# Mutating a nanobody against a nuclease A inhibitor-like protein

The target, a nuclease A inhibitor-like protein from Hymenobacteraceae, or possibly one domain of it: MENTNASAFTNDLLQGLKQHSEGLYYLSETDAPFEVVHFPASQGQEPTNEELTDWAGKEAGEKVETVELRYFFRNMSKETAEMSEEEKAYAVRFQELQLFIEQHLQEAKVYRVGQRRITALVLGKPQTGGFAGLKTNLVET

The starting nanobody binder, numbered sequentially along its chain: QVQLQESGGGLVQAGGSLRLSCAASGNIFGFYPIGWYRQAPGKEREFVAAISYQGKAYYADSVKGRFTISRDNAKNTVYLQMNSLKPEDTAVYYCASIPARYWGQGTQVTVSS

The two are predicted to dock like this:
Amino acid sequence: MENTNASAFTNDLLQGLKQHSEGLYYLSETDAPFEVVHFPASQGQEPTNEELTDWAGKEAGEKVETVELRYFFRNMSKETAEMSEEEKAYAVRFQELQLFIEQHLQEAKVYRVGQRRITALVLGKPQTGGFAGLKTNLVET
Amino acid sequence: QVQLQESGGGLVQAGGSLRLSCAASGNIFGFYPIGWYRQAPGKEREFVAAISYQGKAYYADSVKGRFTISRDNAKNTVYLQMNSLKPEDTAVYYCASIPARYWGQGTQVTVSS
Repeated sequence: MENTNASAFTNDLLQGLKQHSEGLYYLSETDAPFEVVHFPASQGQEPTNEELTDWAGKEAGEKVETVELRYFFRNMSKETAEMSEEEKAYAVRFQELQLFIEQHLQEAKVYRVGQRRITALVLGKPQTGGFAGLKTNLVET
Repeated sequence: QVQLQESGGGLVQAGGSLRLSCAASGNIFGFYPIGWYRQAPGKEREFVAAISYQGKAYYADSVKGRFTISRDNAKNTVYLQMNSLKPEDTAVYYCASIPARYWGQGTQVTVSS
């Protein structure tokens, strides 16, 4: 199978997602890293709840909530006066991850699947079709 | 394998200047804030300065106004321009990613009175 320009472009996107998220953790009651995900076969304008629960590794019928990308990252990406300069430099990584997602994935949003033990799928539409983004886990009480 | 490499350290008199360089591999330079830490003998390693991929700079209070961090994207290099150096600035200076998972080997800066 020969690589195409679309395949090379997709590989660059996925590598960018990996590099921008490497070493970052989503902070909740647990801290979890990000995994890059890619769903090229999905053809709808939006993922269905069935797709989202399957991709999240959750049972059918699990609760699905949608939140904006900016809201999802709000606590990790902000710089406050009480933070050290080093802490601010870490937070800027989340700002740059969010910018990369917004620049390369259309209509990016976050799908929260489950309750208390939530799998979050940060997904948008690459120009090559389907959905791509990041997956992480969080715990909320 | 070397992913961050410092250069430019040396001996300088108080009030003098030095410029440190950090050559970074592309998989670090393009995706992590890169910064400088320093460690004087008998002291803990401390943050000095960092610059984000987009060029936003952060400085420890002890160096604000005297040190300037910058980046050259064509050379995958971050610079620390150190002016008005004091004996208290004497340390091994390390280039590092933020968070500090990748470290250079360090370059000695010695400021004589």

Nothing here was measured at the bench; all structures and effects on binding are computational predictions.

## R101Q and Y102W

With R101Q and Y102W, predicted affinity fell below that of the starting design, the first baseline. In the binder's CDR3, R101 had only grazed target G23, and Y102 target E22. The variant could not be placed reliably, and such faint contacts did little to explain the loss.

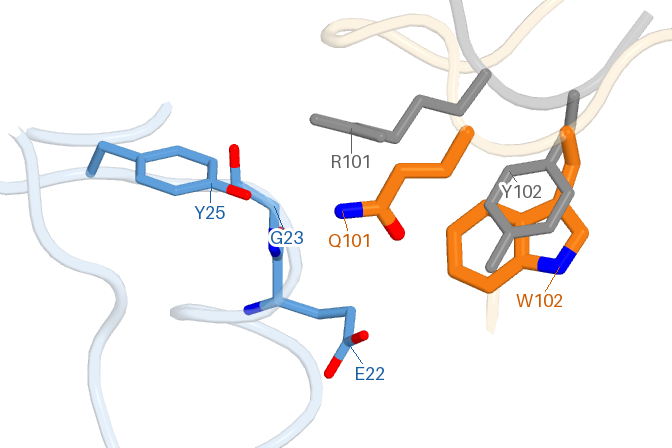
R101Q and Y102W near target E22, G23 and Y25, with old side chains in gray, new ones in orange and target residues in blue. Throughout, dashed lines are the polar contacts of just the one model drawn; a bond that most other predictions lack is treated as absent in the text.

## N27T, K56Y and P99I

N27T, K56Y and P99I together likely made a poorer binder than the baseline. N27 in CDR1 had brushed target Q19, K56 in CDR2 had formed a salt bridge with target E79, and P99 in CDR3 had rested on target Y90. Losing the positive charge or the rigid proline may have hurt, but no trustworthy pose emerged.

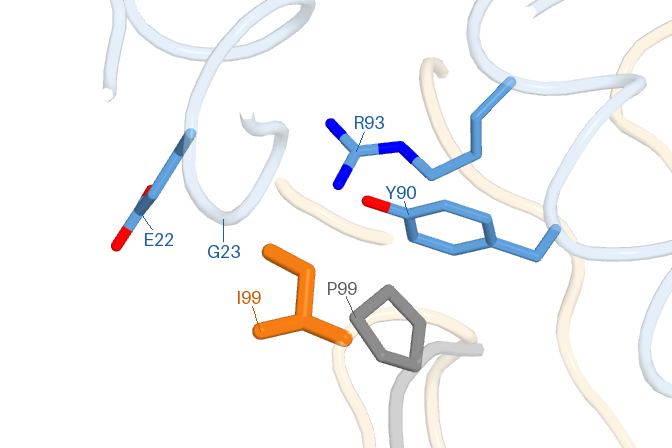
P99I, laid onto the earlier pose, near target E22, G23, Y90 and R93.

## Y32S

Predicted binding went up with Y32S, which became the baseline. Serine in CDR1 still lay against target R93, as tyrosine had. In CDR3, I98 gained a backbone hydrogen bond to R93, and P99 reached target G23. Removing the bulky ring may have let CDR3 settle closer.

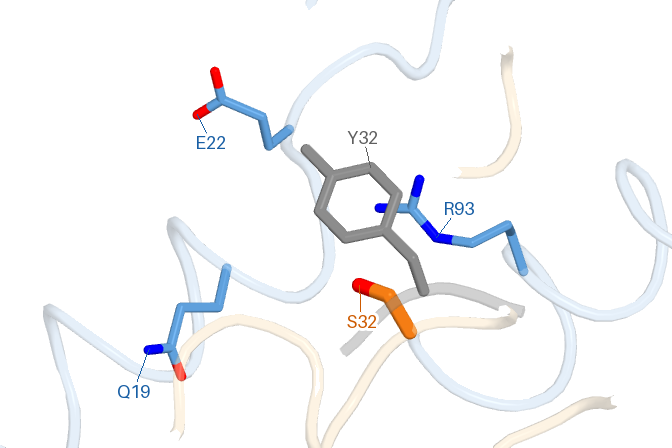
Y32S near target Q19, E22 and R93.

## Y58P

Modelled affinity dropped sharply after Y58P. This CDR2 tyrosine had hydrogen-bonded to target E79 and lain across it and the target's helical E85, K88 and A89. Proline cannot cover that surface and may also have distorted the binder's strand, although the variant's placement was too uncertain to tell.

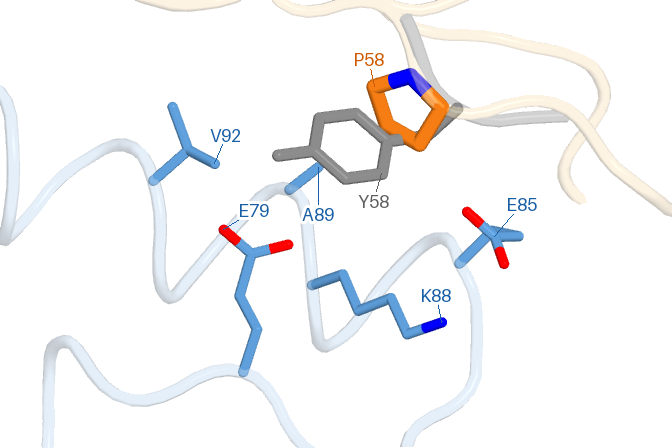
Y58P near target E79, E85, K88, A89 and V92.

## S32T and P99W

S32T with P99W likely gave a much poorer binder. S32 had sat against target R93, and P99 against target G23 and Y90. No dependable pose was found. Fitting tryptophan into a proline's space seemed the larger disturbance, but neither mutation was tried alone.

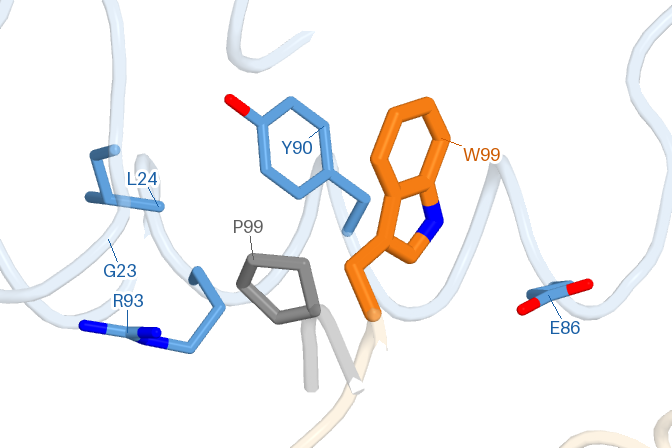
P99W, laid onto the earlier pose, near target G23, L24, E86, Y90 and R93.

## F31D

Predicted binding went far down with F31D, and the complex could not be modelled with confidence. F31 in CDR1 had only skimmed target Q19, H20 and E96. Aspartate may have been repelled by E96, or the ring may have supported the loop's shape.

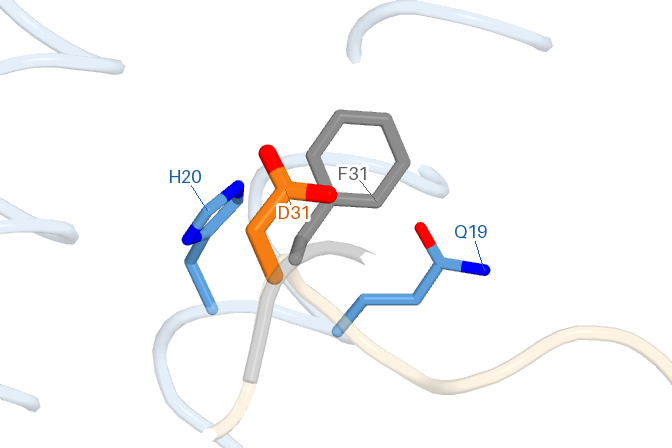
F31D, laid onto the earlier pose, near target Q19 and H20.

## F29Y

Computed affinity increased with F29Y, and the mutation joined the baseline. Neither ring at this CDR1 position made a lasting contact with the target, so the contacts left the gain unexplained.

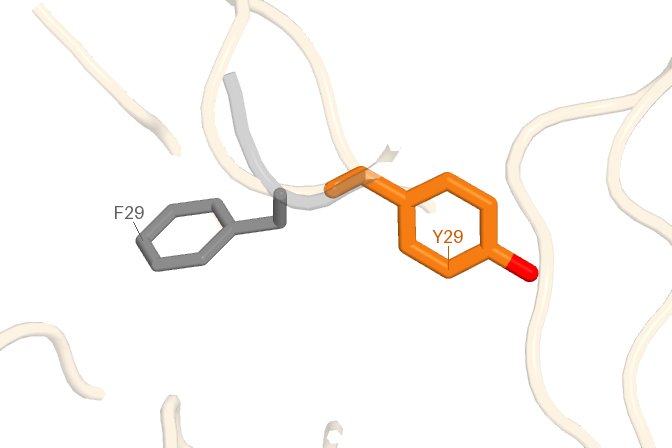
F29Y, with no target residue close enough to draw.

## K56R and Y58F

K56R and Y58F likely made a far better binder, and both were carried forward. Arginine kept the salt bridge to target E79. Phenylalanine gave up its position's contact with E79, stayed on target E85, K88 and A89, and added V92. Binder Y53 gained contact with target H20 and I98 packed against R93, while P33 and S52 left V92 and R101 lost a salt bridge to target E22.

A plain ring plausibly suited the nonpolar surface offered by alanine, valine and the stems of charged side chains. Either mutation, however, could have supplied the gain.

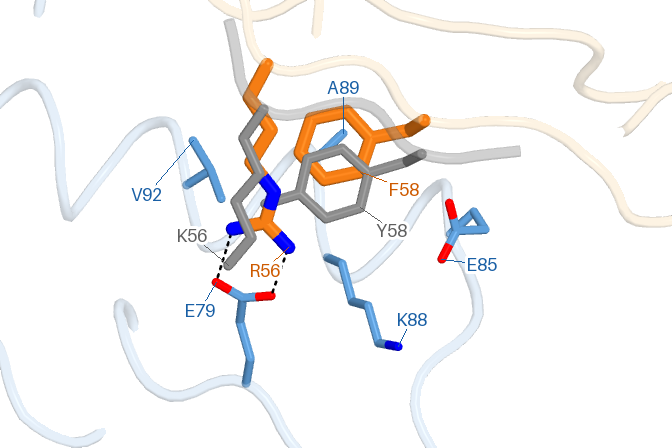
K56R and Y58F near target E79, E85, K88, A89 and V92.

## Y29T, S52T and Y59L

Predicted binding fell steeply with Y29T, S52T and Y59L. Position 29 lost a faint contact with target Q19, while L59 kept the backbone hydrogen bond to target E85. In CDR2, S52 had hydrogen-bonded to target E96, but threonine only brushed E96 and V92. Binder Y53 and Q54 also lost their backbone bonds to E96, and Y53 left target H20. Threonine's extra methyl may have disrupted this site.

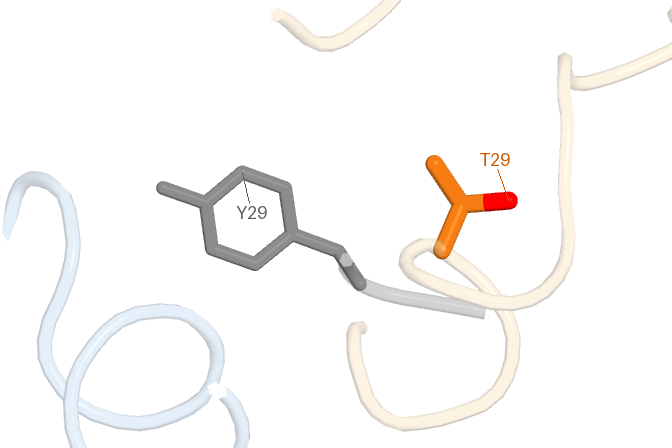
Y29T, with the old binder laid onto the new pose and no target residue close enough to draw.

## Y29F and S52N

Modelled affinity decreased after Y29F and S52N. F29 grazed target H20 instead of Q19. N52 kept a hydrogen bond to target E96, yet the backbone bonds from Y53 and Q54 disappeared again, as did Y53's contact with H20. The longer side chain may have held the loop away.

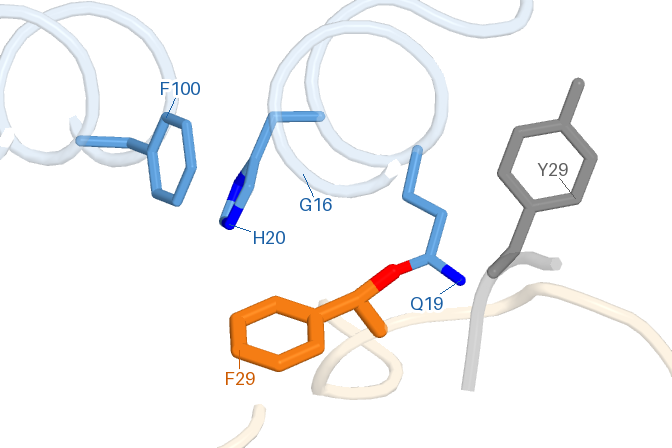
Y29F, with the old binder laid onto the new pose, near target G16, Q19, H20 and F100.

## A50I

A50I likely gave a poorer binder than the baseline. Alanine in CDR2 had just reached target A89, whereas isoleucine pressed against both E86 and A89. However, binder I98 lost its packing on target A89 and R93, and Y102 its hydrogen bond to target E22. The added bulk seemed to displace CDR3.

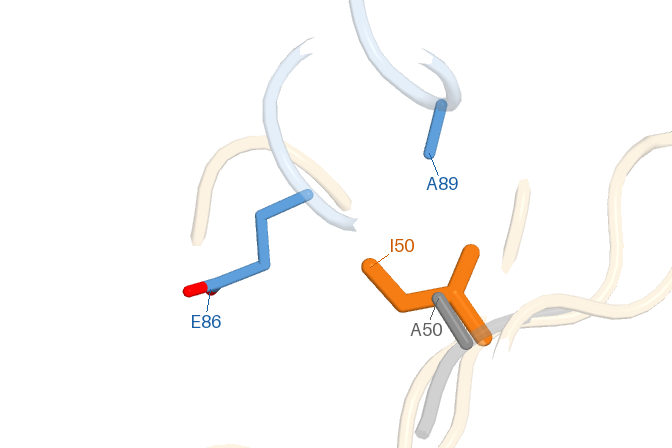
A50I near target E86 and A89.

## S52N

Predicted binding went down with S52N alone. Asparagine still hydrogen-bonded to target E96, and binder S32 gained a bond to it, but Y53 and Q54 lost their backbone bonds and Y53 left target H20. These losses thus needed no change at position 29. Serine's small size probably let the backbone approach the carboxylate.

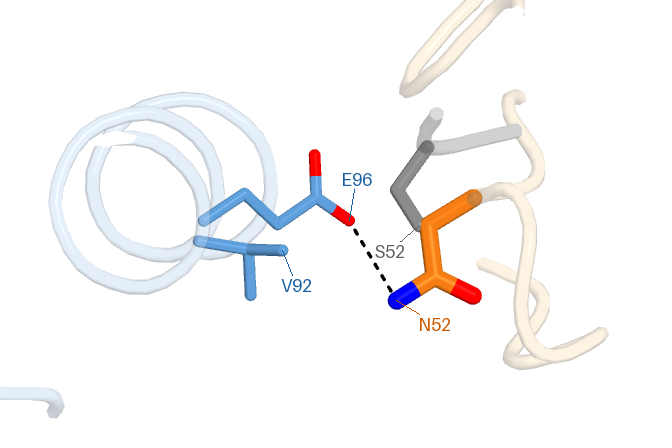
S52N near target V92 and E96.

## G30A and R101K

Computed affinity decreased with G30A and R101K. G30 in CDR1 had skimmed target Q19, and R101 had lain against target G23 and Y25. Neither replacement held a steady contact, and binder I98 stopped packing against target R93. Lysine kept the charge but lacked arginine's flat end group, which may have mattered, as may glycine's flexibility.

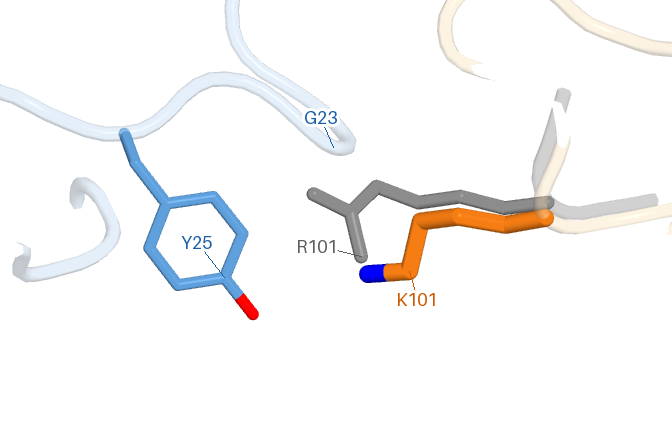
R101K near target G23 and Y25.

## P33L, Y53M and F58L

P33L, Y53M and F58L likely made a poorer binder. L33 in CDR1 stayed on target R93 and added A89. M53 kept the backbone bond to target E96 but lost H20, and L58 no longer reached target V92. Binder Y29 and G30 gained backbone bonds to H20, and S32 a bond to E96, but Y37 lost its packing on target E86 and I98 on A89 and R93. The new bonds apparently did not offset the lost packing.

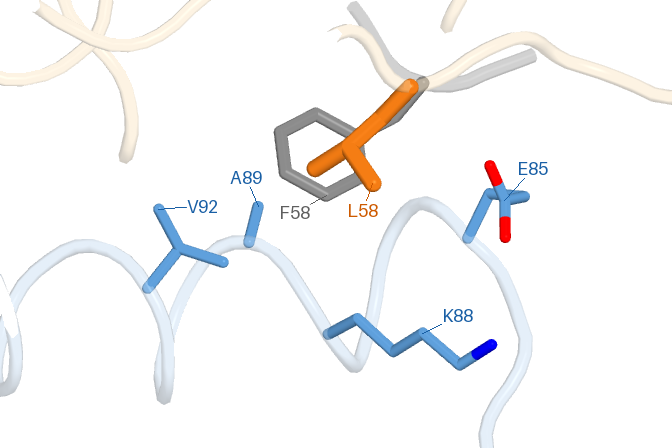
F58L near target E85, K88, A89 and V92.

## Y53I, I98Y and R101Y

Predicted binding dropped greatly with Y53I, I98Y and R101Y. I53 touched target H20 and E96 but lost the backbone bond to E96. Y98 kept its backbone bond to target R93, hydrogen-bonded to the backbone of target E86 and lay across E86, A89 and Y90. Y101 moved from target G23 and Y25 to E22. Binder F31 gained contact with target Q19, while Y37 lost its packing on E86. The lost E96 bond or crowding by Y98 could have been responsible.

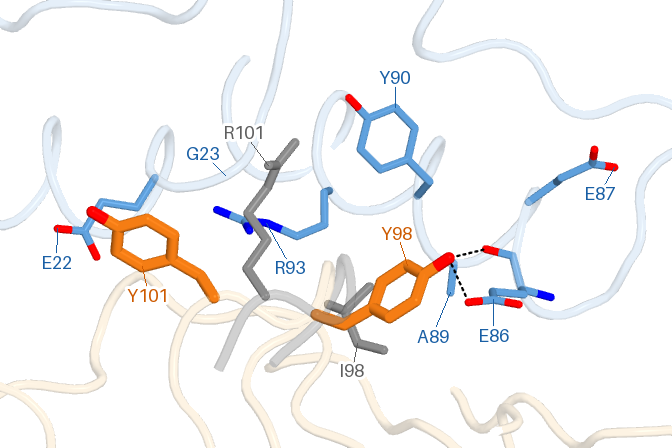
I98Y and R101Y near target E22, G23, E86, A89, Y90 and R93.

## S32V, P33T and Q54L

Modelled affinity increased with S32V, P33T and Q54L, and all three entered the baseline. S32 had by then held no steady contact, whereas valine nestled against target Q19 and R93. T33 stayed on R93, and L54 preserved both the packing and the backbone bond at target E96. Binder Y29 reached target Q15 and F31 gained a backbone bond to Q19, though I98 lost its packing on R93. A closer CDR1 fit may have helped, but no mutation was isolated.

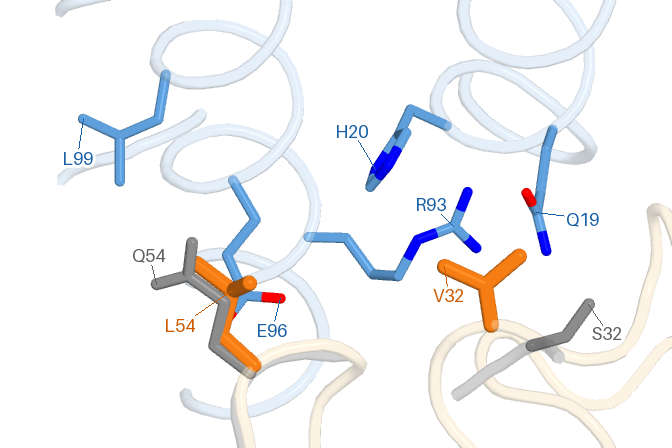
S32V and Q54L near target Q19, H20, R93, E96 and L99.

## Y29T

Y29T likely left the binder on par with the baseline, which was retained. Tyrosine had lain along the target helix at Q15, K18 and Q19. Threonine kept K18 and Q19 and traded Q15 for E22, suggesting that this design did not need a ring here.

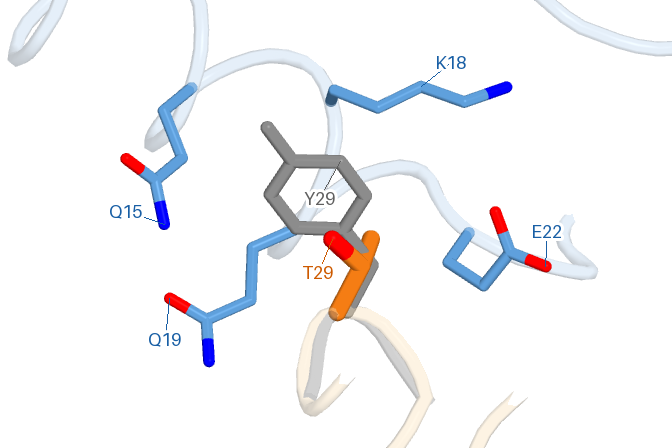
Y29T near target Q15, K18, Q19 and E22.

## The final design and what the target wants

The best design carried F29Y, Y32V, P33T, Q54L, K56R and Y58F. It had a confidently modelled interface and was predicted to bind far better than the start.

Final sequence: QVQLQESGGGLVQAGGSLRLSCAASGNIYGFVTIGWYRQAPGKEREFVAAISYLGRAFYADSVKGRFTISRDNAKNTVYLQMNSLKPEDTAVYYCASIPARYWGQGTQVTVSS

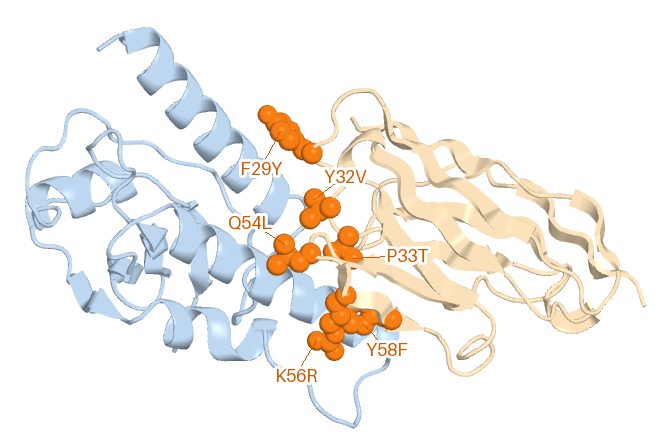
The final complex, with the target pale blue, the binder pale orange and side chains that differ from the start as orange spheres.

The predictions favored a binder anchored along the target's helical surface from E85 to E96. In CDR2, that meant small S52 and the backbone of positions 53 and 54 bonding to target E96, with Y53 against target H20. It also meant a positive residue at 56 facing target E79, and an aromatic ring at 58 over target E85, K88, A89 and V92. Framework Y37 and F47, never varied, covered target E86 and E85.

In CDR1, the predictions favored modest side chains at 32 and 33 against target R93 and retaining F31, while 29 accepted tyrosine or threonine in the final design. In CDR3, they favored keeping I98 and P99 against target Y90, and R101 and Y102 near target E22, though these were only changed in combinations.

They disfavored larger residues at 50 or 52, aspartate at 31 and proline at 58. Added contacts tended not to pay when they cost the backbone bonds to target E96 or displaced the binder's CDR3.